# A nanobody against bacterial acetolactate synthase

The nanobody covered a mostly helical surface on a bacterial acetolactate synthase, where two helical stretches and their neighboring loops presented acidic side chains, exposed backbone and a small hydrophobic patch. All structures and outcomes described here are model predictions, and none has been tested by experiment.

Target sequence, possibly a single domain of the enzyme: MIYKVVLIKIDHRATEATRVQGILTDFGCNIKVRLGLHEVSKEFCANDGLVVLEVEGEAALLKQMIDKLNAINYVNAQMIEM

Starting nanobody: QVQLQESGGGLVQAGGSLRLSCAASGSISRFNQLGWYRQAPGKQRELVAVIGIESIVYADSVKGRFTISRDNAKNTVYLQMDSLRPEDTAVYYCNARTADEERLSYWGQGTQVTVSS

Folding the sequences together gives this model.
């Protein structure tokens, strides 16, 4: 069994970070698990974060999701297979 | 429970066109993804085209030749297939998926498309 994990880093400078949620909703059929993380040692209300997804589905769907995420300034997404 | 029924398959000469329809027994607006997949003899089922809420995804092999669309009022999904090639020969299946906690996936029975050279 191969796990497919997408890591999404959202920098505090991302002014369009709300678009991330819209993309994840559009590809909701491909997301098995979603976890949001915030850096504990930073300021109380930090604007940056890490989203971790376990994903499934056809490679073309996953690629488009990742490409759309990476099109947002100050957002970086990558998939890791384990 | 939703049932999906494909139609519009058949025999066509290379370079020709076909339009597939997938009629649903209930509303298609509740599905997060609707799509077409195909399976040629001895091969695994592969994605052809998927239409989501805001996005459309095509397999590289069909880009520019196939067009997916939907008509929510008729609860129908379409696949317009132009410039058909013998390698497009396959059984074509309609699929509809929800993104809710049940993560339901419905498949049609399939319609045969045969492209002769």
């Amino acid at each position: 069994m191969i796990y497919k994990v997408v890591l999404i880093k959202i920098d505090h400078r991302a002014t369009e970070a709300t678009r991330v949620q819209g993309i994840l909703t559009d590809f909701g059929c491909n997301i098995k698990v979603r976890l949001g993380l915030h850096e504990v040692s930073k300021e109380f209300c930090a604007n940056d974060g890490l989203v971790v997804l376990e994903v499934e589905g056809e490679a073309a769907l996953l690629k488009q999701m990742i490409d759309k995420l990476n099109a947002i300034n100050y957002v970086n997404a990558q998939m890791i297979e384990m | 429970q939703v049932q999906l029924q494909e139609s519009g398959g058949g025999l066509v000469q290379a370079g020709g066109s076909l339009r597939l329809s997938c009629a649903a027994s209930g509303s298609i607006s509740r599905f997060n993804q609707l799509g077409w997949y195909r399976q040629a003899p001895g091969k695994q089922r592969e994605l052809v085209a998927v239409i989501g809420i805001e996005s459309i995804v095509y397999a590289d092999s069909v880009k520019g030749r196939f067009t997916i669309s939907r008509d929510n009022a008729k609860n129908t999904v379409y696949l317009q297939m132009d410039s058909l090639r013998p390698e497009d020969t396959a059984v074509y299946y309609c699929n509809a998926r929800t993104a809710d906690e049940e993560r339901l996936s419905y498949w049609g029975q399939g319609t045969q498309v045969t492209v002769s050279s």

Residues are numbered sequentially along each chain, without an antibody numbering scheme. The binder's CDR2 lay against target T25 and D26 and reached across to A60, L61 and Q64. CDR1 and CDR3 met around target C29, while CDR3 and the framework faced the target's loop glutamates, E56 and E58. Each variant was made from, and compared with, the best design so far.

## CDR2 and CDR3 along the helix

The first variant changed E to K at position 54 in CDR2. The glutamate's backbone had hydrogen-bonded to target D26, with the two negative side chains close together. The predicted effect was negative. Lysine kept the backbone bond but formed no salt bridge, so reversing the charge bought no new contact. The contacts did not explain why it fared worse.

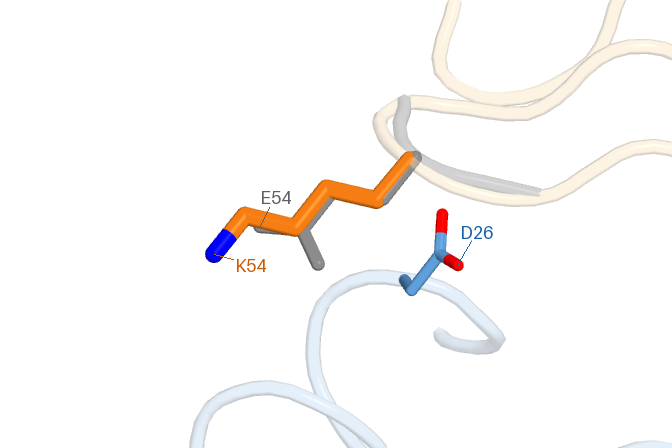
E to K at position 54 beside target D26, with the old side chain in gray, the new one in orange and target residues in blue. Each close-up shows one of several predicted models, with close polar atoms joined by dashes; the text counts only contacts that most of the models share.

In CDR3, T to F at position 98 replaced a threonine that only grazed target C29. This variant was expected to be a weaker binder. The ring made no better contact with C29, and binder I53 lost its packing on target T25. The extra bulk may have shifted the binder without finding a surface to cover.

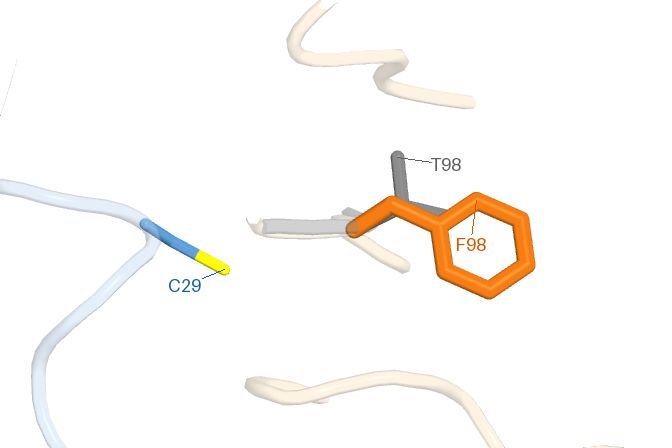
T to F at position 98, with target C29.

Next came R to P at position 103. This CDR3 arginine had hydrogen-bonded to the backbone of target G28, C29 and I31 and formed a salt bridge with target E56. The change was computed to be unfavorable. Proline made no lasting contact, and binder I53 again left target T25. Backbone carbonyls and a carboxylate suit a long, positive hydrogen-bond donor, which proline presumably could not replace.

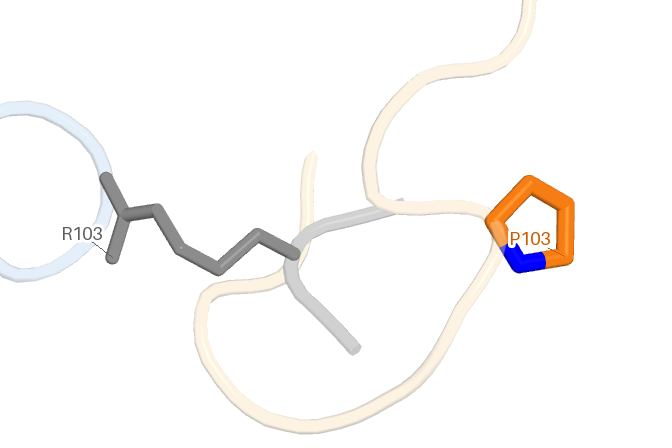
R to P at position 103, with the old binder laid onto the new pose and no target residue near enough to draw.

One variant combined E to I at position 54 with S to N at position 105. The glutamate had sat beside target D26, whereas the serine had no steady contact. Together they had a positive predicted effect, and both were carried forward. I54 kept the backbone bond and packed on target G22 and I23, while N105 stayed clear of the target. Binder Q33 and I56 gained hydrogen bonds to target D26 and K68, respectively, although N32 and I53 lost packing. Trading a repelling charge for nonpolar contact was a plausible reason, but neither change was tried alone.

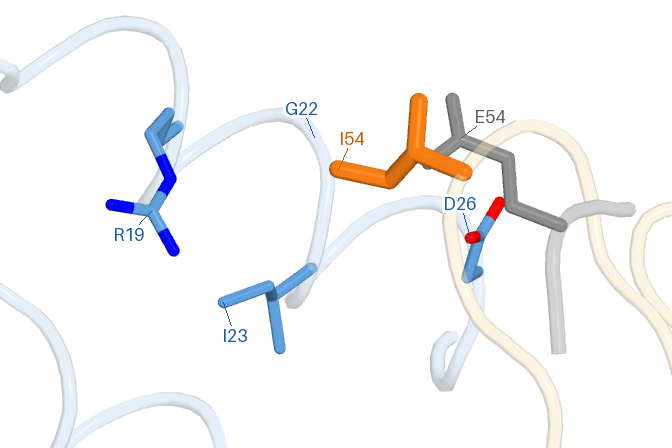
E to I at position 54, with target R19, G22, I23 and D26.

I to T at position 54 then altered the side chain that lay on target G22 and I23. The result was expected to be a weaker binder. Threonine added a hydrogen bond to target D26 but gave up that packing. Binder N32 also lost its bond to target T25, and binder S55 its packing on target D26 and F27. The new bond apparently did not repay those losses.

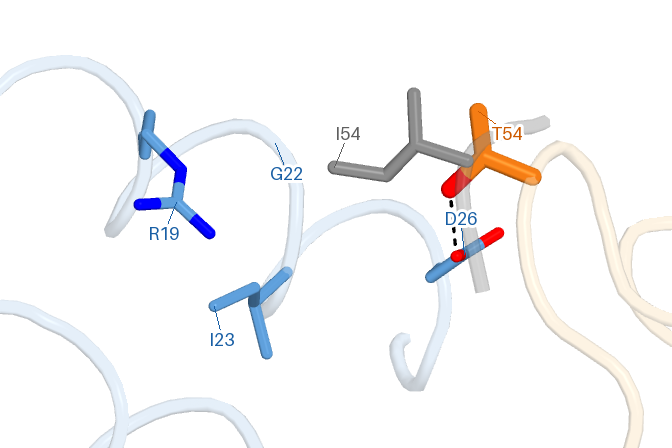
I to T at position 54, with target R19, G22, I23 and D26.

In CDR3, A to L at position 99 was paired with R to T at position 103. The alanine had rested on target G28 and C29, and the arginine had bonded to the backbone of target C29 and I31. The predicted effect was strongly negative. Leucine covered the same residues as alanine, while threonine had no stable contact. Losing the arginine was the likelier cause, given the proline result, though leucine may have contributed.

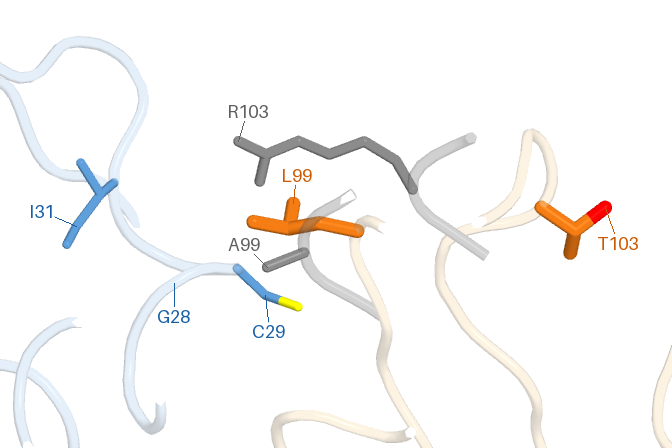
A to L at position 99 and R to T at position 103, with target G28, C29 and I31.

## The surface around target D26 and C29

G to L at position 52 put a side chain where glycine had only brushed target D26. This was computed to be favorable, and the variant became the best design so far. Leucine packed on target D26, F27 and L61, probably filling a hydrophobic space between the helices that glycine had left empty. Binder I53 regained its packing on target T25 and D26, and binder I54 moved from target G22 toward D26. The gain came despite binder N32 and Q33 losing hydrogen bonds to the target backbone.

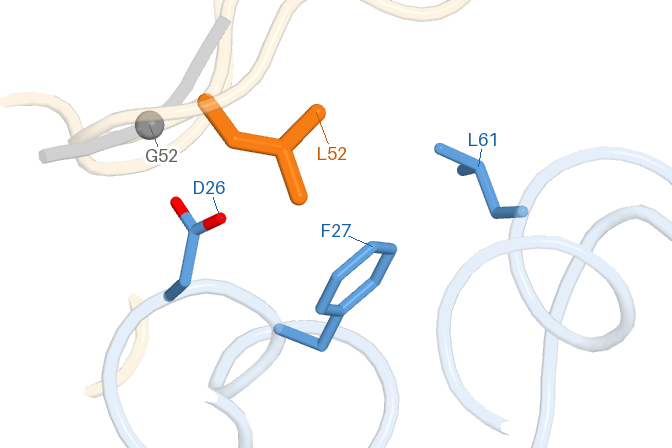
G to L at position 52, with target D26, F27 and L61.

In CDR1, N to D at position 32 charged a residue that lay against target C29. The predicted effect was neutral, so the change was not kept. Aspartate, similar in shape, packed in the same place. Binder R45 gained a salt bridge to target E58 while binder L47 and V57 lost packing, and such shifts may have canceled out.

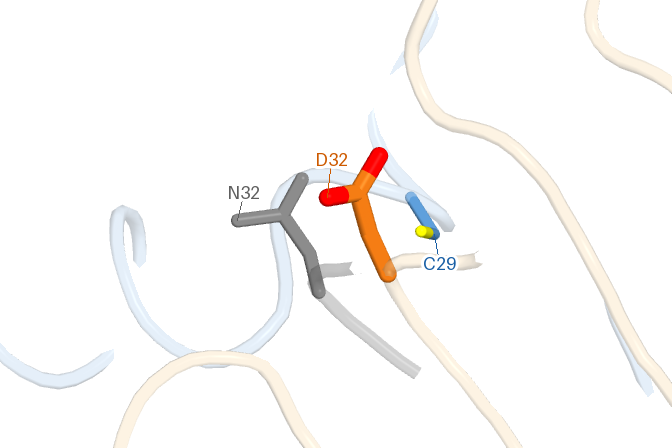
N to D at position 32, with target C29.

I to H at position 54 replaced an isoleucine that now packed on target D26 and bonded to it through the backbone. The variant was expected to bind about equally well, and isoleucine stayed. Histidine preserved both contacts, although binder S55 lost its backbone bond to D26. With L52 present, the side chain at position 54 may have mattered less.

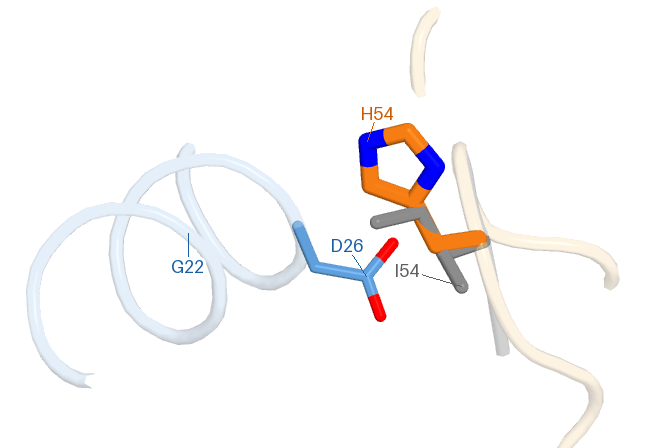
I to H at position 54, with target G22 and D26.

## Polar contacts to the acidic residues

Another variant joined S to A at position 55 with R to Q at position 97. The serine had hydrogen-bonded to target D26 through both backbone and side chain, and the arginine had packed on target C29 and paired with target E58. The combination was computed to be highly unfavorable. No reliable binding arrangement emerged. Removing a hydroxyl and a positive charge probably weakened separate attachments to acidic residues, but their shares could not be told apart.

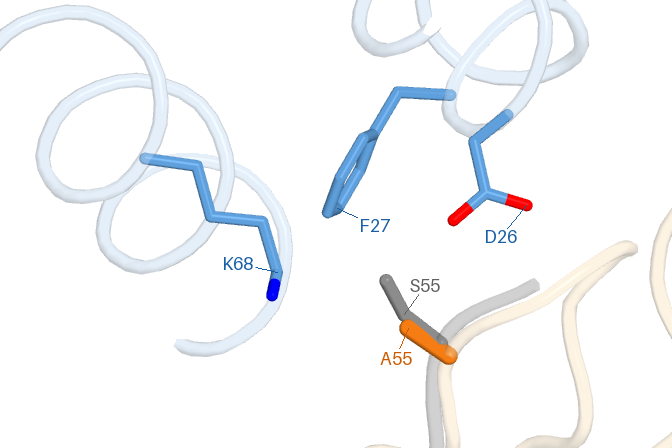
S to A at position 55, with target D26, F27 and K68.

R to E at position 103 reversed the charge of the residue that engaged target E56 and the backbone of C29 and I31. A much weaker binder was predicted. Glutamate held no steady contact, and binder V50 came off target L61. A carboxylate cannot donate hydrogen bonds to carbonyls and would likely be repelled by E56.

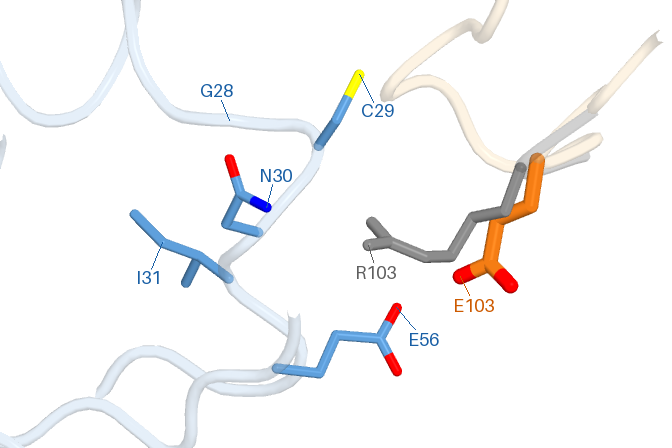
R to E at position 103, with target G28, C29, N30, I31 and E56.

I to K at position 54 exchanged the isoleucine against target D26 for a positive side chain. The computed effect was essentially nil, and the change was not adopted. Lysine kept the packing and backbone bond, again without a salt bridge. It had been unfavorable in the starting design, so its effect seemed to depend on the surrounding residues and on what it replaced.

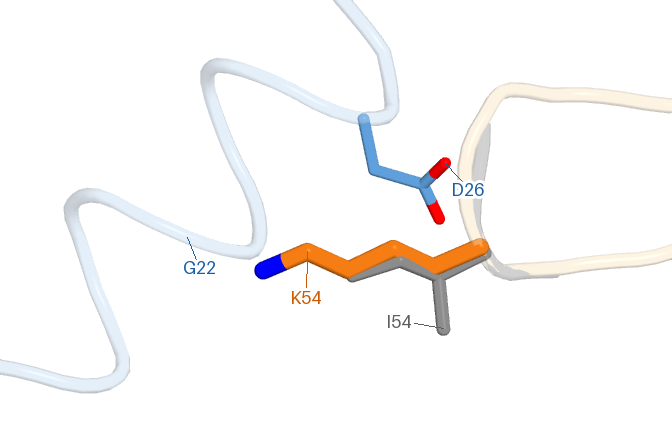
I to K at position 54, with target G22 and D26.

## The hydrophobic patch and its neighbors

L to I at position 52 came together with I to H at position 53. The leucine had lain on target D26, F27 and L61, and the isoleucine had packed on target T25 and D26, with a backbone bond to D26. The predicted effect was severely negative. The binder could not be placed with confidence. Branching nearer the backbone at 52, or a polar ring at 53, could each have spoiled the fit.

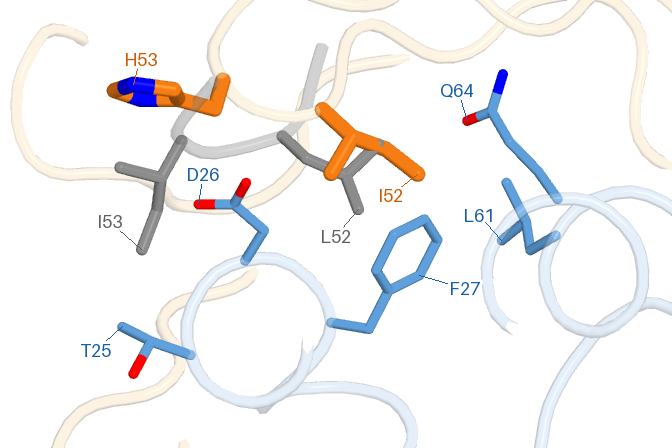
L to I at position 52 and I to H at position 53, with target T25, D26, F27, L61 and Q64.

N to Q at position 32 and L to Y at position 52 enlarged the residues resting on target C29 and on the F27 and L61 patch, respectively. This variant was expected to be a far weaker binder. Its position on the target was also uncertain. Tyrosine may have been too large or polar for the patch, although glutamine's part remained unknown.

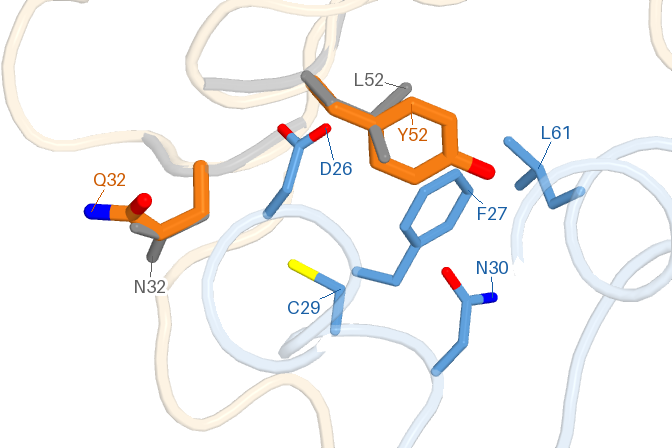
L to Y at position 52 and N to Q at position 32, with the variant laid onto the earlier design's pose beside target D26, F27, C29, N30 and L61.

L to F at position 52 was combined with R to H at position 103, altering both the contact with the hydrophobic patch and the link to target E56 and the nearby backbone. The pair was computed to be very unfavorable. No dependable complex was obtained. Histidine lacks arginine's reach and is mostly uncharged, which could have been enough, so phenylalanine could not be judged separately.

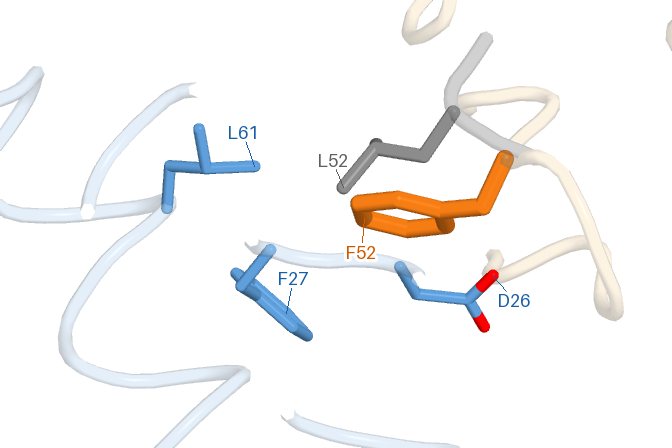
L to F at position 52, with target D26, F27 and L61.

Within CDR2, L to R at position 52 accompanied I to Y at position 54. Both old residues had packed on target D26, and the leucine also on F27 and L61. The predicted effect was negative by a wide margin. Arginine stayed on D26 and F27 but left L61 and bonded to target N30, which binder Q33 released. Tyrosine spread over target G22, T25 and D26, while binder V50 lost L61. Uncovering that leucine and placing a charge beside it were plausible costs, though neither change was isolated.

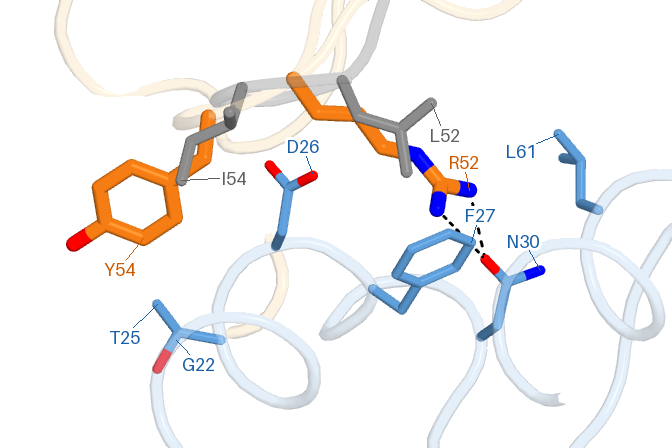
L to R at position 52 and I to Y at position 54, with target G22, T25, D26, F27, N30 and L61.

## The rim near target C29 and E56

N to I at position 32 and T to I at position 98 replaced polar residues that had, respectively, packed on and skimmed target C29. The variant was expected to be a considerably weaker binder. I32 still touched C29, but I98 had no persistent contact. Binder R97 and W107 gained contacts with the target's loop glutamates, while binder L47, I53 and V57 lost packing. Similar losses had accompanied the neutral aspartate at 32, so the contacts did not account for the size of the drop.

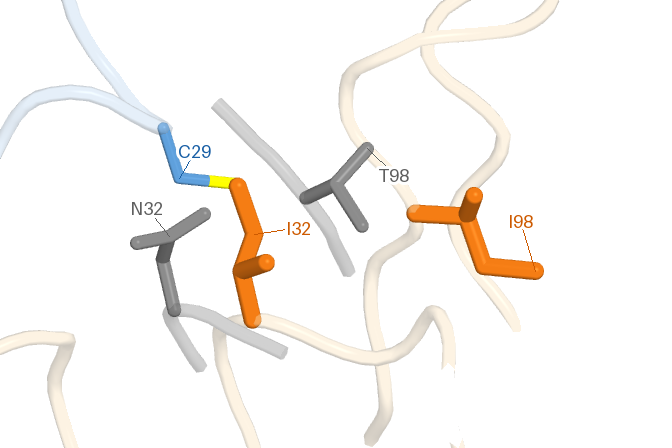
N to I at position 32 and T to I at position 98, with target C29.

R to Y at position 103 put an aromatic ring in place of the arginine that bridged target E56 and the backbone of C29 and I31. This was computed to be strongly unfavorable. Tyrosine found no stable contact. Like the other replacements here, it lacked arginine's combination of length, positive charge and hydrogen-bond donors, and bulk was apparently no substitute.

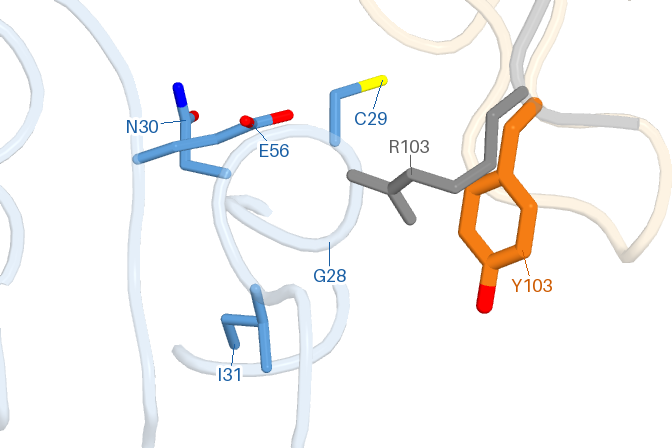
R to Y at position 103, with target G28, C29, N30, I31 and E56.

## What the predictions favored on this surface

The best design overall carried G to L at position 52, E to I at position 54 and S to N at position 105. It was expected to be a much stronger binder than the start, although confidence in its modelled interface was only moderate.

Final nanobody: QVQLQESGGGLVQAGGSLRLSCAASGSISRFNQLGWYRQAPGKQRELVAVILIISIVYADSVKGRFTISRDNAKNTVYLQMDSLRPEDTAVYYCNARTADEERLNYWGQGTQVTVSS

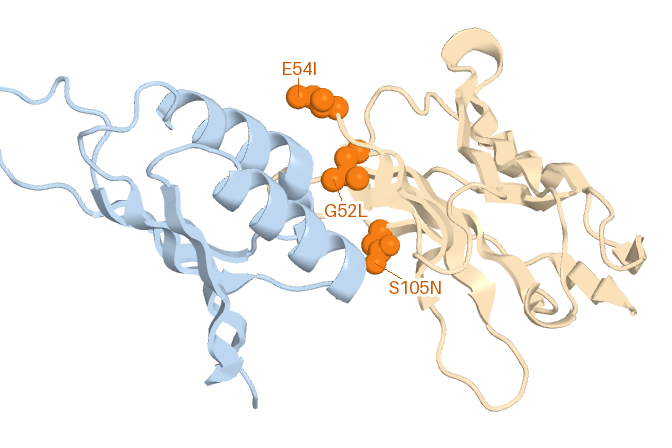
The whole final complex, with the target in pale blue, the binder in pale orange and side chains that differ from the start as orange spheres.

The predictions favored leucine at binder position 52, against target F27 and L61, and arginine at 103, facing target E56 and the exposed backbone. Every variant that replaced either fared worse, although those replacing L52 all carried a second change. Paired changes also gave tentative support to a nonpolar I53, a hydroxyl at S55 for target D26, and a positive R97 for target E58. Binder Y37, L47, V50 and V57 covered the region around target E58 and L61, and Q33 bonded to target N30, but these were never varied.

Position 54 consistently offered a backbone bond to target D26, and with L52 present, isoleucine, histidine and lysine served about equally. Position 32 accepted asparagine or aspartate. The predictions argued against shortening isoleucine 54 to threonine, adding hydrophobic bulk at 98, and above all giving up the arginine at 103 or disturbing the packing around leucine 52.